# Mutations in a nanobody directed at a cyanobacterial toxin

The target is a toxin from Cyanophyceae, or possibly one domain of it. The site is a helical surface where aromatic and aliphatic side chains lie beside acidic ones.

Target sequence: MNQVFKRPLAETDLDEIWDYIAEDSPERAANFLRKLYTKMQILVASPNIGRKRDELAPGLRSFPYGNYVIFYVPTENGIDVVRVLQGSRDVEQVFQSTEDKAETE

Starting nanobody: QLQLVESGGGLVQAGGSMRLSCAASRNIVNFKMGWHRQAPGKQRELVAKIHGGSTSYADSVKGRFTISRDNTKNTVYLQMNSLKVEDTAVYYCAALDTNEAEVYWGQGTQVTVSS

Here is the predicted structure of the unmutated complex.
Amino acid sequence: MNQVFKRPLAETDLDEIWDYIAEDSPERAANFLRKLYTKMQILVASPNIGRKRDELAPGLRSFPYGNYVIFYVPTENGIDVVRVLQGSRDVEQVFQSTEDKAETE
Amino acid sequence: QLQLVESGGGLVQAGGSMRLSCAASRNIVNFKMGWHRQAPGKQRELVAKIHGGSTSYADSVKGRFTISRDNTKNTVYLQMNSLKVEDTAVYYCAALDTNEAEVYWGQGTQVTVSS
Repeated sequence: MNQVFKRPLAETDLDEIWDYIAEDSPERAANFLRKLYTKMQILVASPNIGRKRDELAPGLRSFPYGNYVIFYVPTENGIDVVRVLQGSRDVEQVFQSTEDKAETE
Repeated sequence: QLQLVESGGGLVQAGGSMRLSCAASRNIVNFKMGWHRQAPGKQRELVAKIHGGSTSYADSVKGRFTISRDNTKNTVYLQMNSLKVEDTAVYYCAALDTNEAEVYWGQGTQVTVSS
């Protein structure tokens, strides 16, 4: 049973975070991702501690970690990680762009 | 759980060539593989990396070094041409697993470039 599911775009986000940090230090990248994954497990246990972000997408929540924000949806058996984005990003554009594309199709 | 063993280092004159090998204890097809180096008194720096069909190089070695891998032999190579004294360093093989957030290092192989 997988308690943390990562959507394809979230997997891409994590890979990009790894590459960015690992250019400086692979050990720092591993430590950061390990701690990030630990936070995801905390969200499985307490999925409602993240800030509600229904304005971005139905059921979406956000939880900050370092310079990044975990965007997820609670599920019956855990969480569904939608995106992991740098906190300086304009998240409304990111989620608005995806929402607009889905509506036109 | 993944073991990496570098080989092929040694003494070479400036302008010469050398090929490093990194043998892995198991299949490496899904790992991000790379070579790093650490000169005396300096921090370890990325030299070259390979993931899937994509390669990348530090500016200081572009056009001179080539990374490649043979997944059937679980081996990664670094071909080093036109070597310079400033390439003198211990060269480390690295395998990176993003899903498990793990980094595996070899023990390193010394490359010494004499003028």

All structures and outcomes here reflect computational prediction, not laboratory measurement. Numbering is sequential along each chain and follows no antibody scheme. Residues belong to the binder unless attributed to the target.

Initially, Leu96, Thr98 and Val103 of CDR3 surround target Trp18, while Ala101 lies against target Leu33, Arg34 and Tyr37. Lys32 of CDR1 pairs with target Asp15 and Asp19. Framework residues His36 and Trp105 rest on target Pro26, and Trp105 hydrogen-bonds to target Glu27. Each variant derives from, and is compared with, the best design so far, called the working design.

(1) Asp97→Leu probably makes no difference to binding. Either side chain at this CDR3 position only grazes target Trp18, so the added hydrophobic surface apparently goes unused. Asp97 stays.

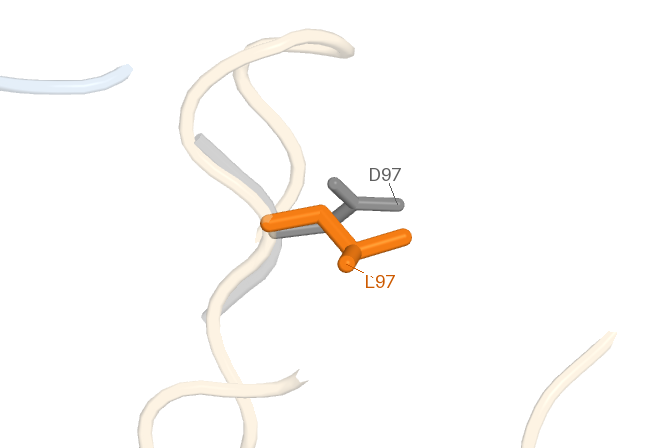
Asp97→Leu, with the old side chain gray and the new one orange; target residues, blue in close-ups, are too distant to appear here. In every panel, a dashed line is a polar contact in that particular model; the text counts only contacts that most of the models share.

(2) For Ala101→Met, the predicted effect on binding is unfavorable. Methionine keeps alanine's packing and its backbone hydrogen bond to target Arg34, and also reaches target Trp18. However, Thr98 loses its backbone hydrogen bond to target Tyr37, suggesting that the extra bulk displaces the loop. Ala101 is retained.

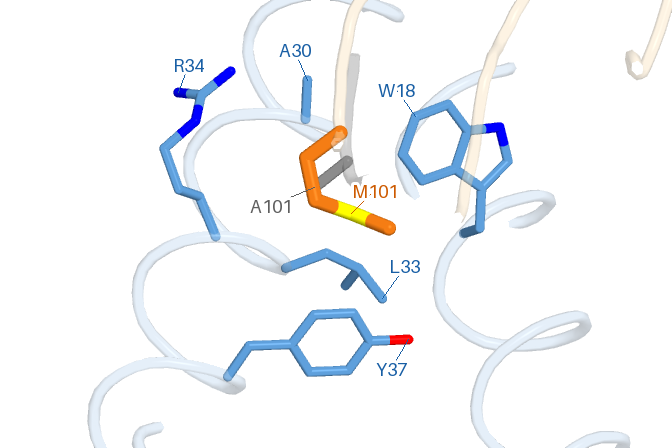
Ala101→Met with target Trp18, Leu33, Arg34 and Tyr37.

(3) With Glu102→Gln, computed affinity stays level with the working design. Both residues merely brush target Trp18, Ala30 and Arg34, so this CDR3 charge seems to contribute little. The mutation is not kept.

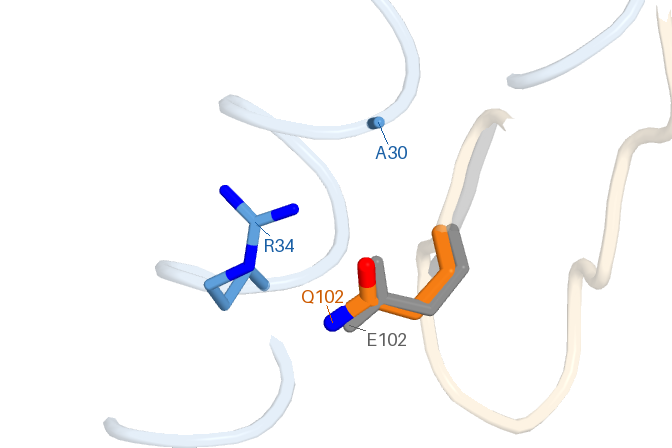
Glu102→Gln with target Ala30 and Arg34.

(4) In the Leu96→Asn + Glu102→Asp + Val103→Lys variant, modelled recognition of the target is far poorer. Beforehand, Leu96 and Val103 cover target Trp18, Val103 also meets target Pro26, and Glu102 is peripheral. The variant cannot be placed reliably, leaving its contacts unknown. Loss of nonpolar packing is a plausible cause, although no single mutation can be blamed. All three are discarded.

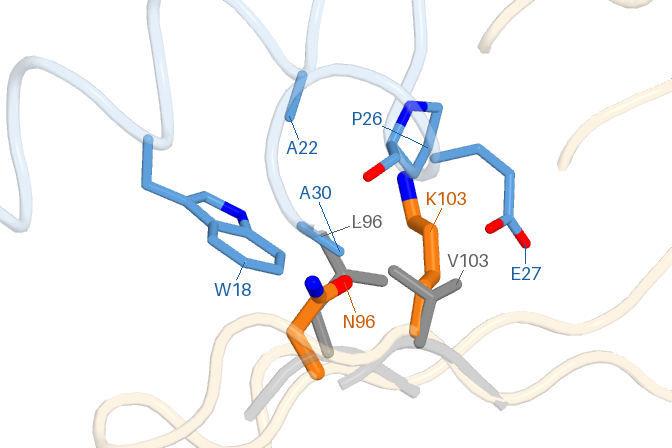
Leu96→Asn and Val103→Lys superimposed on the earlier pose, with target Trp18, Ala22, Pro26, Glu27 and Ala30.

(5) The complex bearing Thr98→Ile is predicted to be tighter than that of the working design. Isoleucine preserves the contact with target Trp18 and the backbone hydrogen bond to target Tyr37, and adds packing against target Leu14, Asp15 and Leu33. Lys49 of CDR2 also gains a salt bridge to target Asp19. Isoleucine is β-branched like threonine but larger and nonpolar, which probably suits this leucine-lined patch. This variant becomes the working design.

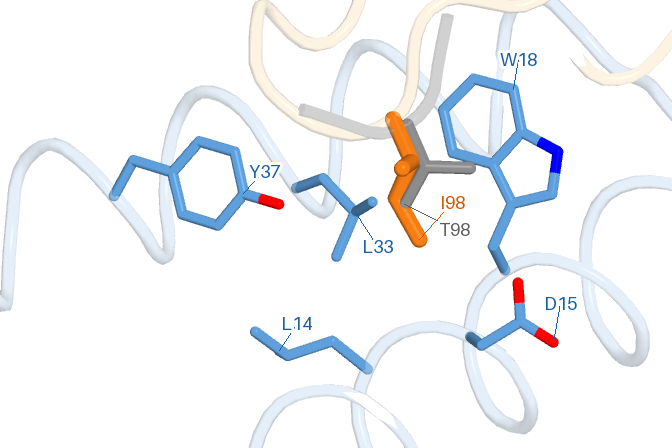
Thr98→Ile with target Leu14, Asp15, Trp18, Leu33 and Tyr37.

(6) His51→Gly is expected to leave binding unchanged. A marginal CDR2 contact with target Asp15 disappears, while framework Leu46 comes to rest on target Glu23. The histidine appears dispensable, but its removal brings no advantage and is not adopted.

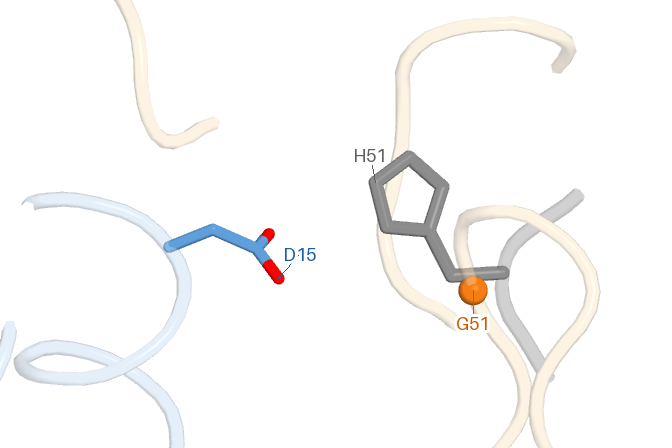
His51→Gly with target Asp15.

(7) For Lys49→Asn + Ile98→Leu + Val103→Met, the computed verdict is unfavorable. At position 49, the salt bridge to target Asp19 becomes a hydrogen bond. Leu98 keeps the backbone bond and the contact with target Asp15 but loses target Leu14, Trp18 and Leu33. Met103 stays on target Trp18 and trades target Pro26 for target Ala30. Elsewhere, Ala101 separates from target Ala30 and Trp105 from target Glu27, although His51 gains a hydrogen bond to target Asp15. These scattered losses may explain the result, but the mutations' effects cannot be separated. None is kept.

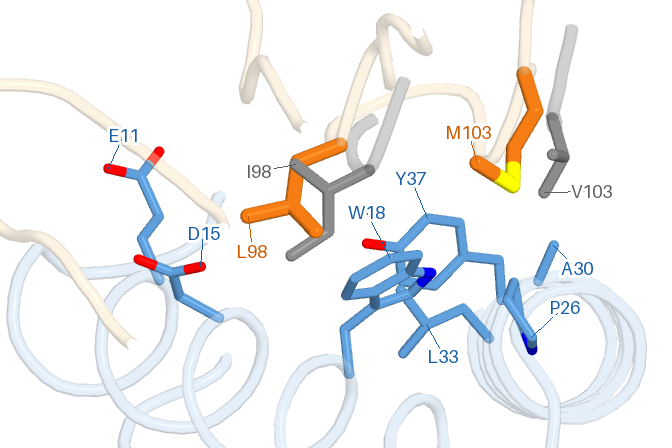
Ile98→Leu and Val103→Met with target residues including Asp15, Trp18, Pro26, Ala30 and Tyr37.

(8) With Asn99→Leu, predicted affinity holds steady. Like asparagine, leucine at this CDR3 position only skims target Tyr37 and finds no new packing. The working design is unchanged.

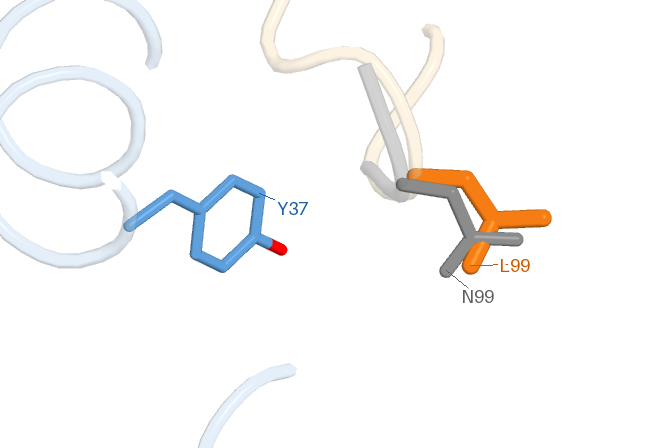
Asn99→Leu with target Tyr37.

(9) In the Leu96→Glu variant, modelled recognition improves. Glutamate still lies against target Trp18, now hydrogen-bonds to it, and also reaches target Pro26. Its methylene groups probably preserve the packing while its carboxylate accepts a bond from the indole NH, which leucine cannot do. Glu96 joins Ile98 in the working design.

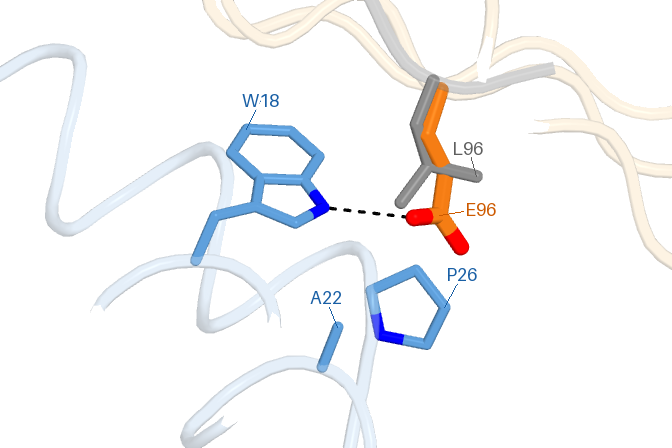
Leu96→Glu with target Trp18, Ala22 and Pro26.

(10) The complex bearing Lys32→Arg is predicted to be about as tight as before. Arginine keeps the salt bridges to target Asp15 and Asp19 and shifts its packing from target Trp18 to target Asp15. Either cation seems to serve, and Lys32 remains in the working design.

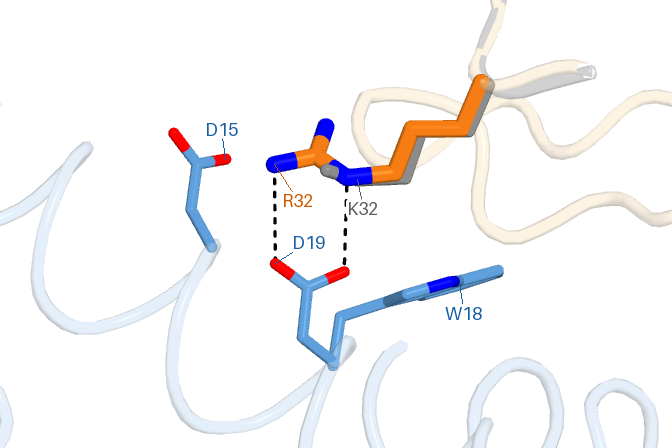
Lys32→Arg with target Asp15, Trp18 and Asp19.

(11) Glu100→Leu is expected to have no effect on binding. Although this position lies in CDR3, neither residue makes a persistent contact with the target. Glu100 stays.

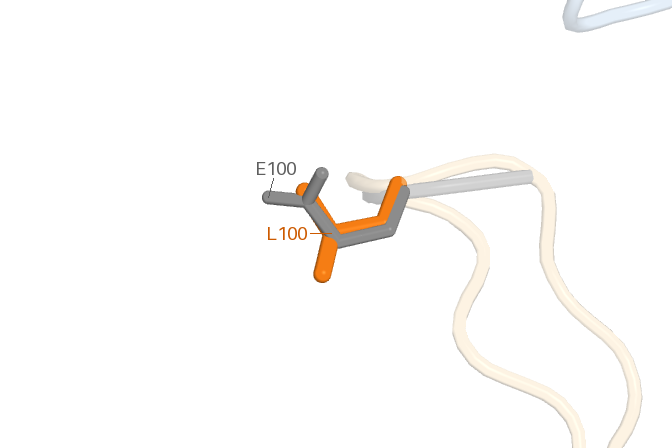
Glu100→Leu, with no target residue near enough to draw.

(12) For Asn30→Gly, the computed verdict is neutral. This CDR1 position does not consistently engage the target with or without a side chain. The variant is set aside.

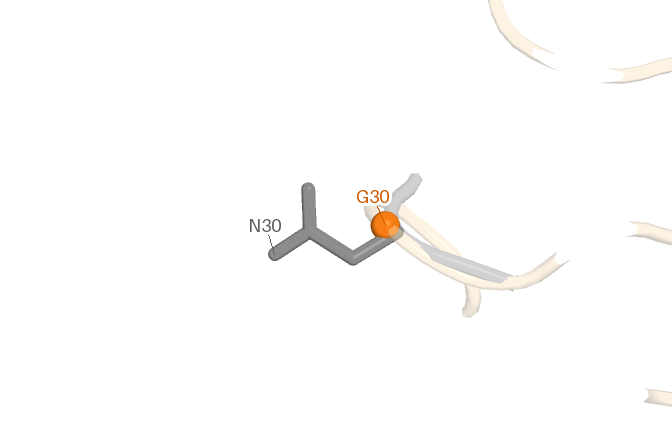
Asn30→Gly, with no target residue in range.

(13) With Ile28→Thr, predicted affinity stays level. Neither side chain at this CDR1 position has a stable partner on the target, which may be why the change in polarity is tolerated. Ile28 is retained.

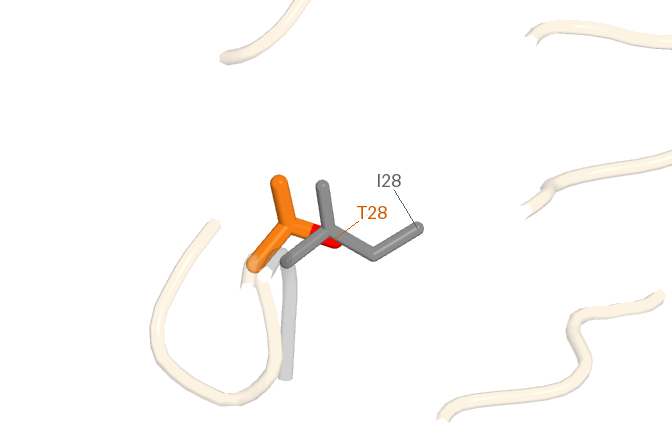
Ile28→Thr, with the target too distant to be shown.

(14) In the Asn30→Gly + Lys32→Arg + Asn99→Arg variant, modelled recognition is better than in the working design. Whereas Asn99 only grazes target Tyr37, Arg99 lies along target Glu11 and forms salt bridges to it and target Asp15. Arg32 concentrates on target Asp19, giving up lysine's contacts with target Asp15 and Trp18, and Gly30 remains unengaged. The two arginines thus divide a stripe of acids on successive helical turns. Because the other two mutations are individually neutral, Arg99 is the likeliest contributor, but it is not tested alone and may depend on them. All three are carried forward.

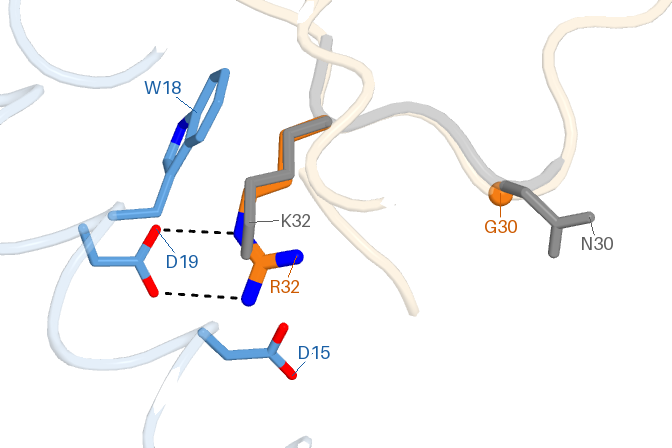
Lys32→Arg and Asn30→Gly with target Asp15, Trp18 and Asp19.

(15) The complex bearing Glu96→Ala is predicted to be looser. Alanine still touches target Trp18 but loses the hydrogen bond to it and the contact with target Pro26. Nearby, Arg32 gains packing and a salt bridge with target Asp15, and Ile98 moves from that residue to target Leu33. Glutamate's contacts apparently outweigh any repulsion from its proximity to target Asp19. Glu96 stays.

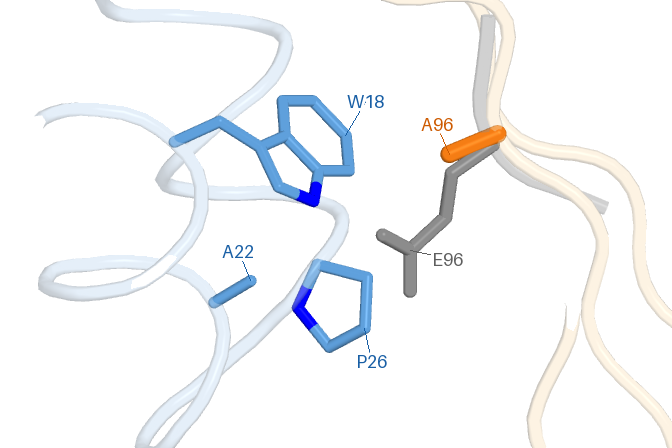
Glu96→Ala with target Trp18, Ala22 and Pro26.

(16) Glu96→Leu + Ile98→Thr + Arg99→Asn is expected to impair binding greatly. These mutations restore the starting CDR3. Leu96 retains only packing on target Trp18, Thr98 only the backbone bond to target Tyr37, and Asn99 neither of arginine's salt bridges. Arg32 gains a bridge to target Asp15, evidently too little compensation. The result supports the joint importance of the three positions, and the variant is rejected.

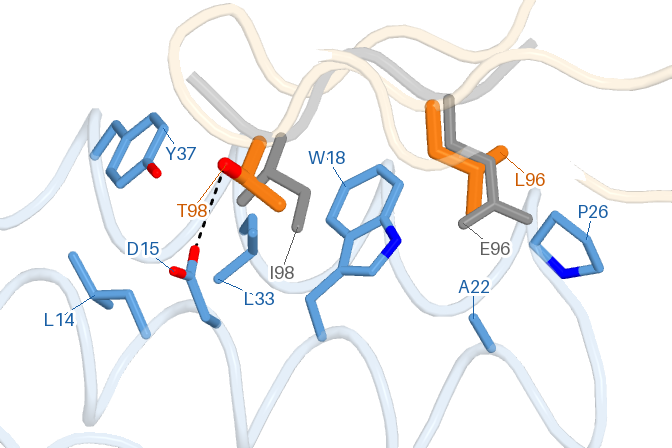
Ile98→Thr and Glu96→Leu with target residues including Asp15, Trp18, Pro26 and Tyr37.

The best design overall is variant 14, which carries Asn30→Gly + Lys32→Arg + Leu96→Glu + Thr98→Ile + Asn99→Arg relative to the start. Its predicted binding is far better than that of the starting nanobody, and its interface is modelled with confidence.

Final sequence: QLQLVESGGGLVQAGGSMRLSCAASRNIVGFRMGWHRQAPGKQRELVAKIHGGSTSYADSVKGRFTISRDNTKNTVYLQMNSLKVEDTAVYYCAAEDIREAEVYWGQGTQVTVSS

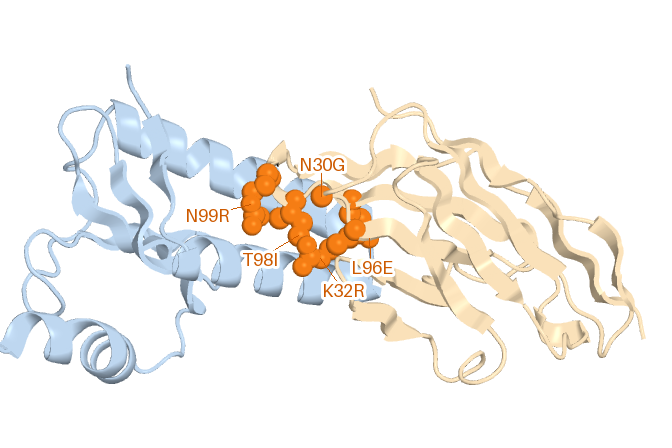
The final complex, with the target pale blue, the binder pale orange and the side chains that differ from the start as orange spheres.

The predictions favor a binder that encloses target Trp18 with CDR3 and meets the adjacent acids with positive charge. Around the tryptophan, they prefer glutamate at position 96 for combined packing and hydrogen bonding, and isoleucine at 98 for nonpolar bulk, alongside the original Val103. Arginine at 99 and a cation at 32 together cover target Glu11, Asp15 and Asp19. A small Ala101 appears to let the loop keep backbone hydrogen bonds to both target Arg34 and target Tyr37, while His36 and Trp105 engage target Pro26 and Glu27. The single mutations tried at 28, 30, 51, 97, 100 and 102 matter little. The predictions disfavor methionine at 101, truncation to alanine at 96, and combinations that replace Val103 while also placing asparagine at 96 or weakening the contacts at 49 and 98.